# Designing a nanobody against FliS, trial by trial

The target is the flagellar secretion chaperone FliS.

Target sequence: MTSPLISVTAAASKYRGVQLQTSSPAQLVVMLYDGILRFVTEAHAAIETDDRARMGDRVGRALAIVDELTATLDPKYAPELAENMTALYGFCKRRLYEANLHRDPQALADVKTAIVPLRDAFASISGK

Starting nanobody, numbered sequentially rather than by an antibody scheme: EVQLVESGGGLVQAGGSLRLSCVASGITLSPLMTAWYRQPPGNERDWVATILGKSLLYADSVKGRFTVSRDNAKNTLYLQMNSLEPEDTATYYCWDLDSPIWGQGTLVTVSS

Here is the predicted structure of the unmutated complex.
Amino acid sequence: MTSPLISVTAAASKYRGVQLQTSSPAQLVVMLYDGILRFVTEAHAAIETDDRARMGDRVGRALAIVDELTATLDPKYAPELAENMTALYGFCKRRLYEANLHRDPQALADVKTAIVPLRDAFASISGK
Amino acid sequence: EVQLVESGGGLVQAGGSLRLSCVASGITLSPLMTAWYRQPPGNERDWVATILGKSLLYADSVKGRFTVSRDNAKNTLYLQMNSLEPEDTATYYCWDLDSPIWGQGTLVTVSS
Repeated sequence: MTSPLISVTAAASKYRGVQLQTSSPAQLVVMLYDGILRFVTEAHAAIETDDRARMGDRVGRALAIVDELTATLDPKYAPELAENMTALYGFCKRRLYEANLHRDPQALADVKTAIVPLRDAFASISGK
Repeated sequence: EVQLVESGGGLVQAGGSLRLSCVASGITLSPLMTAWYRQPPGNERDWVATILGKSLLYADSVKGRFTVSRDNAKNTLYLQMNSLEPEDTATYYCWDLDSPIWGQGTLVTVSS
């Protein structure tokens, strides 16, 4: 099965490709991180309104993005960075499961805290 | 008992420098990810800087002025803050991927 465009270009071009080509791959990663942040924020709001169905739906959407990011990492050029990012995505998945299980807003906050620094770093190298 | 204890804050004039420390006890600081956050008075907690493996990441507002580092032998995270501005006034907190809690923080006040 062929990986999505994100996986091929994001891993292979994290440093050199982004600097030499359009910022499309890095921008797409930023959009995925923004998606996680949005769904986590919406899940938190759903906890506040006691809307378990919506909370579960938003957490599930955030989990799907984290899974996609994990599956599309290419360690070819930066294996240690890819390993560290995979571990961080694992942390995010565990906290999202905890949020869904316990309706725990702190678990959602932890995901935001972990993702923001990555989002900002990718945004900076995408030429923004 | 797991604790993160921040220290080194204080009152400083704009343009000055401070070095903050965060000592972890009851856990070893994560080899993967540690960070500094700050909470300005009356506002939400904002991200400042992160160590991700060997990579150092900084918020745009502090790039070039702040330096994050760690000393694994002392189980301590550091934040060197130079060229301080009044907008840096906040309570500073450390964060560790493996710690379930926030510490009490250390207050930095930067006067004009």

All structures here, and all verdicts on whether a change helps or harms binding, are computed rather than measured.

## Trial 1: L32Q and L52K

The nanobody's L32, in CDR1, rests against FliS N84, A87 and L88, while its L52, in CDR2, also meets N84. What happens when they become glutamine and lysine?

Prediction: Predicted binding is much weaker, so the starting sequence remains the working design. The variant has no reliable pose from which to read contacts, but replacing two leucines with polar residues may cost hydrophobic packing.

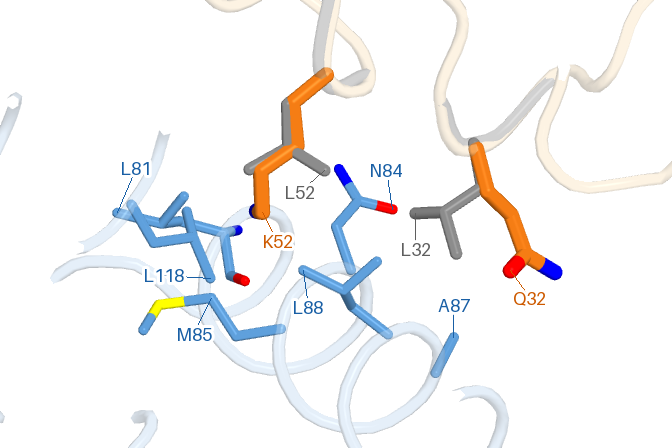
L32Q and L52K overlaid on the working design's pose near FliS N84, A87 and L88, with old side chains gray, new ones orange and target residues blue. In every panel, a dashed line is a polar contact in that particular model; only those that persist from model to model count as bonds in the text.

## Trial 2: L52N and W95V

Binder L52 touches target N84, and W95, in CDR3, lies against target T113. How do asparagine and valine fare in their places?

Prediction: The pair underperforms badly in silico and is dropped. No dependable complex emerges. Valine offers far less surface than tryptophan, a plausible cost that cannot be separated from the change at 52.

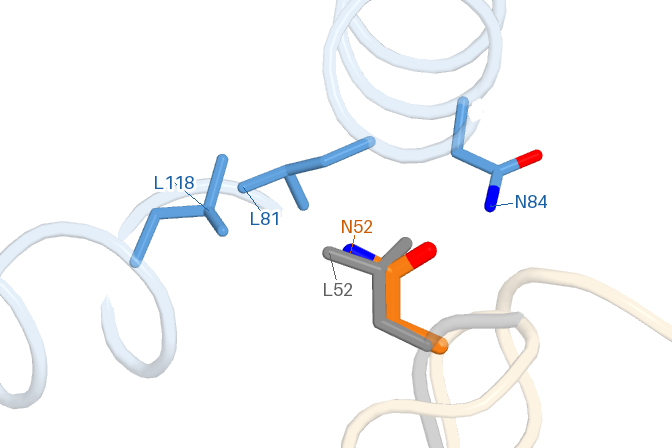
L52N overlaid on the working design's pose, beside FliS L81, N84 and L118.

## Trial 3: W95Y and L97F

In CDR3, W95 contacts FliS T113, and L97 sits against FliS L88 and F91. What do a smaller aromatic at 95 and a new ring at 97 bring?

Prediction: Predicted affinity decreases, and the working design stands. The variant's placement is uncertain. Both positions keep largely nonpolar side chains, so shape may be the issue.

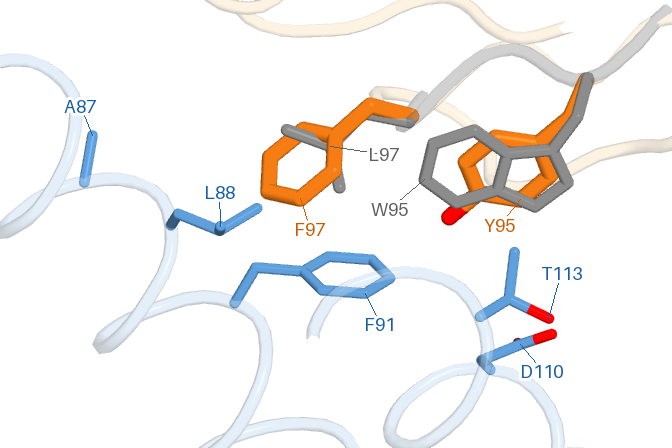
W95Y and L97F superimposed on the earlier pose, with FliS L88, F91 and T113.

## Trial 4: G53E

G53, in the binder's CDR2, only grazes target N84. What is the effect of a glutamate here?

Prediction: Predicted binding is sharply reduced, so glycine stays. There is no trustworthy pose to explain why. Glycine permits backbone shapes that other residues resist, and the loop may need one; alternatively, the site may not accommodate a charged side chain.

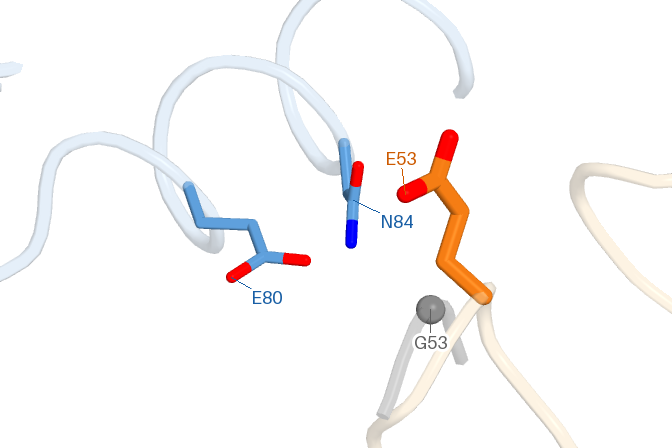
G53E with FliS E80 and N84.

## Trial 5: L97G

The binder's L97 leans on the hydrophobic target pair L88 and F91. What follows from removing its side chain?

Prediction: The substitution is computed to be unfavorable and is not kept. Although the pose is unresolved, this lone change suggests that nonpolar bulk at 97 is useful. Glycine may also loosen CDR3.

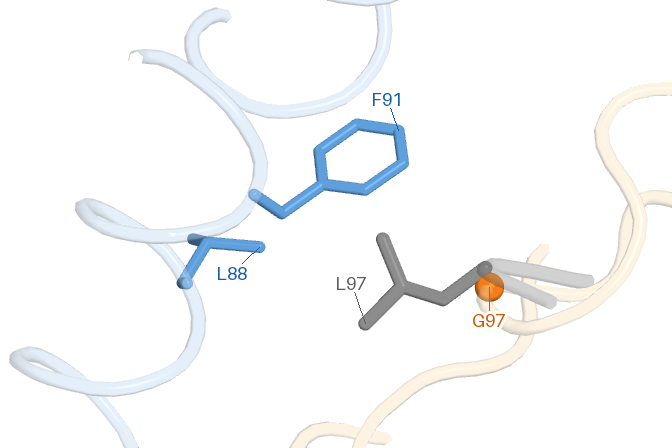
L97G placed on the earlier pose, next to FliS L88 and F91.

## Trial 6: L32R and L52A

Binder L32 covers FliS N84, A87 and L88, sharing N84 with binder L52. How does the design respond to arginine at 32 and alanine at 52?

Prediction: Predicted affinity decreases steeply, and both leucines remain. No clear binding mode appears. A charge near a partly nonpolar surface, or the packing lost with a short alanine, could be responsible.

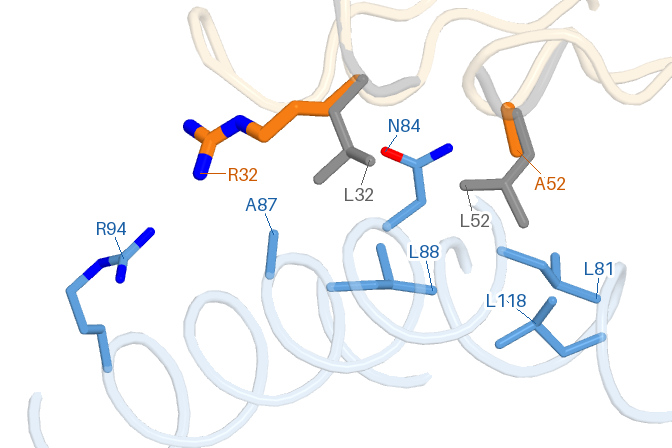
L32R and L52A overlaid on the earlier pose, near FliS N84, A87, L88 and R94.

## Trial 7: L32F, G53R and L57P

The binder's L32 meets target N84, A87 and L88. In CDR2, G53 skims target N84 and L57 rests on target A121. What if they become phenylalanine, arginine and proline?

Prediction: The trio is computed to be highly unfavorable and is set aside. Its contacts cannot be assigned reliably. Losing a glycine while adding a proline might distort CDR2, though no single substitution can be blamed.

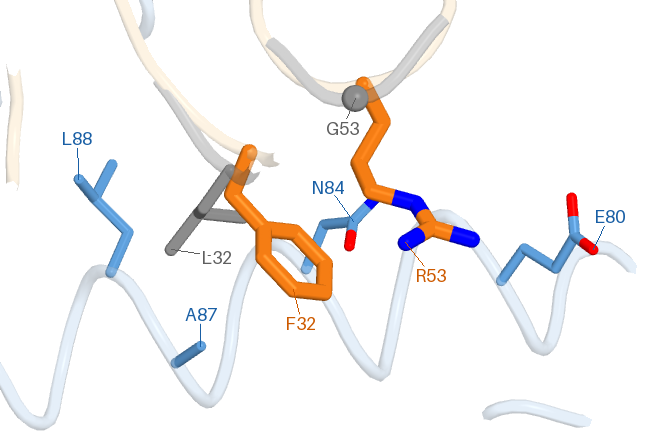
L32F and G53R superimposed on the earlier pose, with FliS E80, N84, A87 and L88.

## Trial 8: T50R and L52Y

In CDR2, T50 sits against FliS P117 and L52 against FliS N84. How do the larger arginine and tyrosine compare?

Prediction: Predicted binding is far weaker, leaving the working design as it was. The geometry is uncertain, but the target's proline offers no partner for arginine's charge, and tyrosine may fit poorly too.

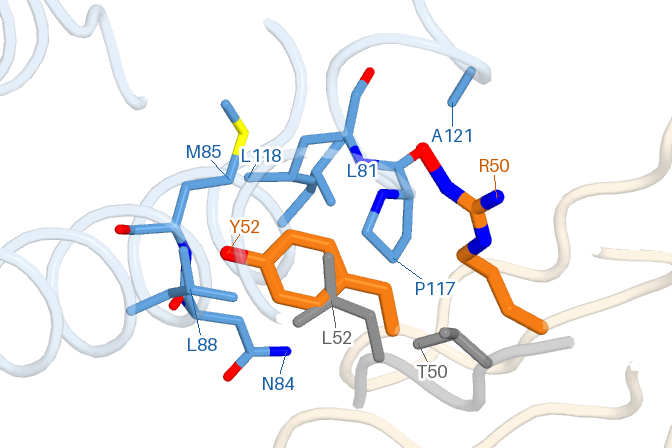
T50R and L52Y among FliS L81, N84, L88 and P117.

## Trial 9: L32Y, T50E and L97G

These substitutions span all three binder loops: L32 touches target N84, A87 and L88, T50 touches target P117, and L97 touches target L88 and F91. What comes of tyrosine, glutamate and glycine together?

Prediction: The variant underperforms by a wide margin in silico and is discarded. It has no convincing pose. L97G alone is less damaging, so one or both of the other substitutions probably add to the cost.

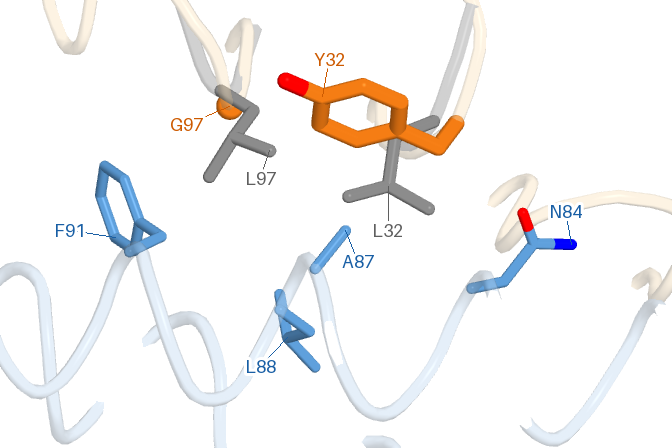
L32Y and L97G placed on the earlier pose, beside FliS N84, A87, L88 and F91.

## Trial 10: T50A, G53A and L57N

Within CDR2, T50 contacts FliS P117, G53 brushes FliS N84, and L57 contacts FliS A121. What do two alanines and an asparagine do?

Prediction: Predicted binding is greatly reduced, and none is adopted. Without a reliable structure the cause stays open, though every variant replacing G53 so far has fared poorly, consistent with a need for glycine.

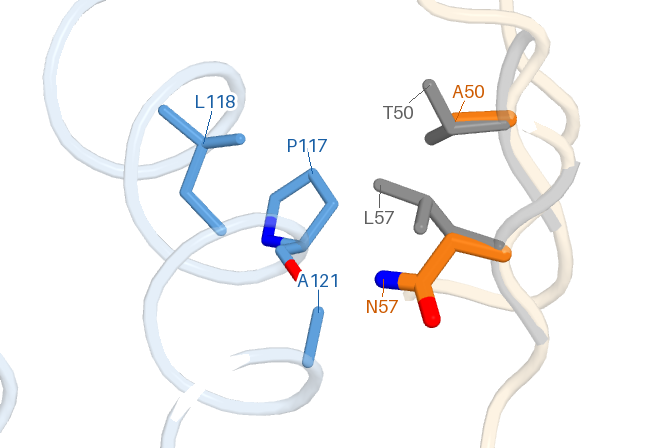
T50A and L57N overlaid on the earlier pose, near FliS P117, L118 and A121.

## Trial 11: T50W

The binder's T50 has one packing partner, target P117. What happens when this small residue becomes tryptophan?

Prediction: Predicted binding is much stronger, and T50W enters the working design. W50 reaches across FliS L88, A114, P117 and L118, and covering this nonpolar patch with a broad ring probably explains the gain.

Its neighbors adjust. Binder W47 gains a hydrogen bond to target D120, and binder P100 meets target F91. Meanwhile, binder L32 and M33 lose target L88, and M33 also loses target P117.

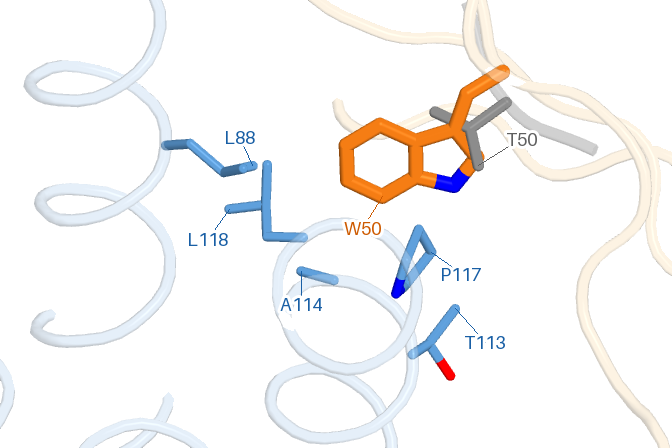
T50W with FliS L88, A114, P117 and L118.

## Trial 12: S55L and L97I

S55, in CDR2, lies just within reach of FliS L81, while L97, in CDR3, contacts FliS L88 and F91. How do leucine at 55 and isoleucine at 97 fare?

Prediction: Predicted affinity increases, and both are carried forward. L55 still only grazes target L81, and I97 keeps target F91 but gives up L88. Elsewhere, binder L52, L57 and P100 pick up contacts with target L88, A121 and D110, respectively. The substituted residues' own contacts do not explain the gain, which may reflect a resettling of the interface.

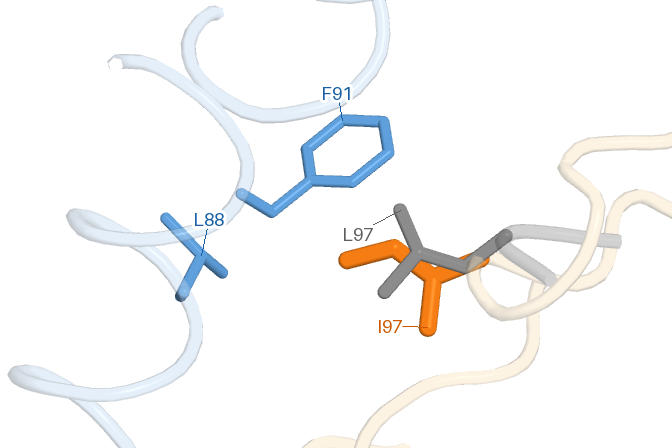
L97I beside FliS L88 and F91.

## Trial 13: W50T, K54N and P100A

Binder W50 now covers target L88, A114 and P117. K54, in CDR2, forms a salt bridge with target E80, and P100, in CDR3, touches target F91 and D110. What results from restoring threonine at 50, with asparagine at 54 and alanine at 100?

Prediction: Predicted binding is improved, and all three join the working design. T50 touches only target P117, N54 makes marginal contact with target E80, and A100 retains target F91. Binder M33 moves onto target L88, A114 and P117, while binder W47 loses its hydrogen bond to target D120 and binder L52 leaves target L88.

The flexible methionine may compensate by covering the patch that tryptophan vacates. Because the three substitutions come together, the result does not show that threonine itself beats tryptophan.

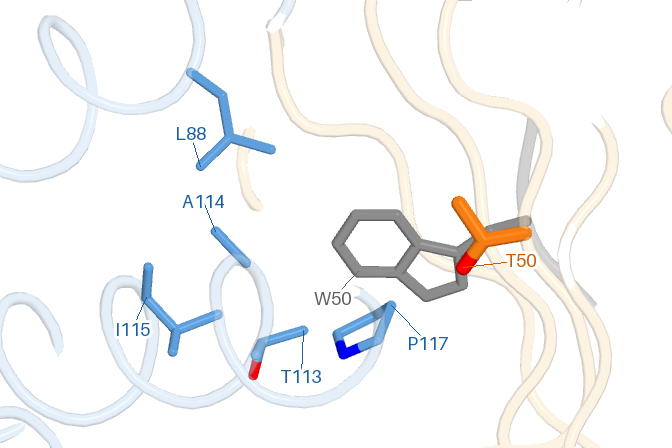
W50T with FliS L88, T113, A114 and P117.

## Trial 14: A100D

The binder's A100 rests its methyl group near target F91. What does an aspartate do in that spot?

Prediction: Predicted affinity decreases sharply, so alanine is retained. D100 lands close to FliS D110, and repulsion between the two negative charges is the likely cause. Packing suffers more widely too, as binder L55, L57 and W95 lose target L5, A121 and F91, respectively.

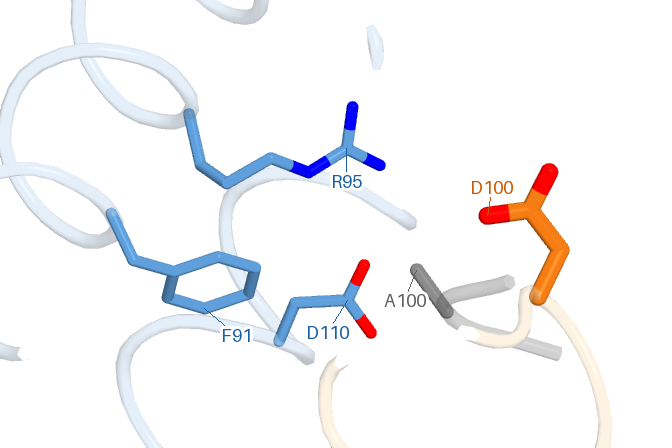
A100D near FliS F91, R95 and D110.

## Trial 15: T50E, W95N and A100Y

Binder T50 contacts target P117, binder W95 now spans target F91, T113 and A114, and binder A100 shares F91. How do glutamate, asparagine and tyrosine perform there?

Prediction: The combination is computed to be very unfavorable and is rejected. No credible pose is found. Plausible costs include a charge beside the target's proline, the loss of tryptophan's broad face and crowding at 100.

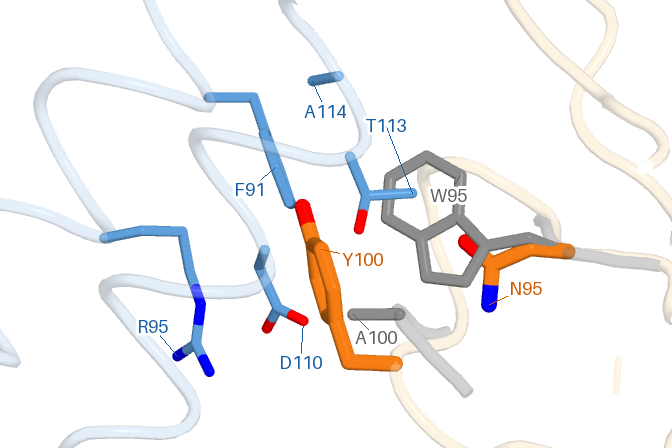
W95N and A100Y superimposed on the earlier pose, with FliS F91, D110, T113 and A114.

## Trial 16: W95Y and I97L

In CDR3, W95 lies across FliS F91, T113 and A114, and I97 also touches F91. What if 95 becomes tyrosine while 97 returns to leucine?

Prediction: Predicted binding is far weaker, and the working design keeps W95 and I97. Y95 reaches only target T113, while L97 still meets target F91. Binder L32 regains target L88, but binder L55 and A100 lose target L5 and F91, respectively. The smaller ring is the likelier culprit, since leucine at 97 serves in earlier working designs, but W95Y is never tested alone.

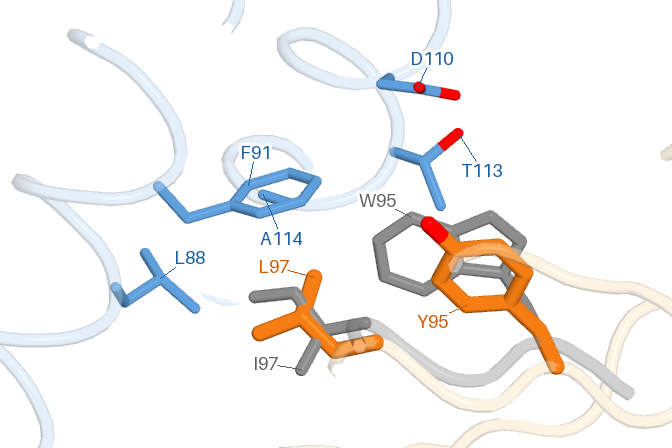
W95Y and I97L among FliS L88, F91, T113 and A114.

## The final design: K54N, S55L, L97I and P100A

The best design overall comes from trial 13. Its predicted binding is much stronger than that of the starting nanobody, and its interface is modelled with confidence.

Final sequence: EVQLVESGGGLVQAGGSLRLSCVASGITLSPLMTAWYRQPPGNERDWVATILGNLLLYADSVKGRFTVSRDNAKNTLYLQMNSLEPEDTATYYCWDIDSAIWGQGTLVTVSS

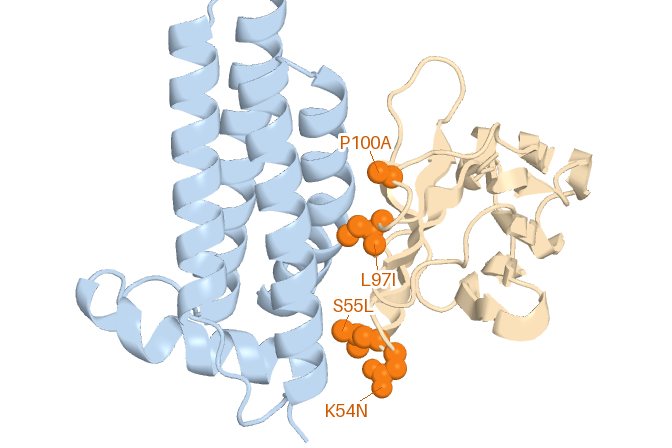
The whole final complex, with FliS pale blue, the nanobody pale orange and side chains that differ from the start as orange spheres.

## What FliS wants from a binder

The predictions favor nonpolar coverage of the helical surface formed by FliS L88, F91, A114 and P117. The binder's M33 covers much of it when position 50 is threonine, and tryptophan at 50 offers another route. Around target F91, the favored binder residues are tryptophan at 95, an aliphatic side chain such as isoleucine at 97, and a small, uncharged residue at 100.

Binder leucines at 32, 52, 55 and 57 extend the packing to target L5, L81, N84, A87 and A121. The framework contributes as well, although no trial tests it: W47 and W102 add packing, Y37 hydrogen bonds to the backbone of target T113, and D60 and K63 hydrogen bond to target S124.

The predictions argue most directly against a negative charge at binder position 100, glutamate in place of G53, and removing the side chain at 97. Evidence from combined substitutions also discourages charges at 50, polar replacements for L32 and L52, and smaller residues at 95.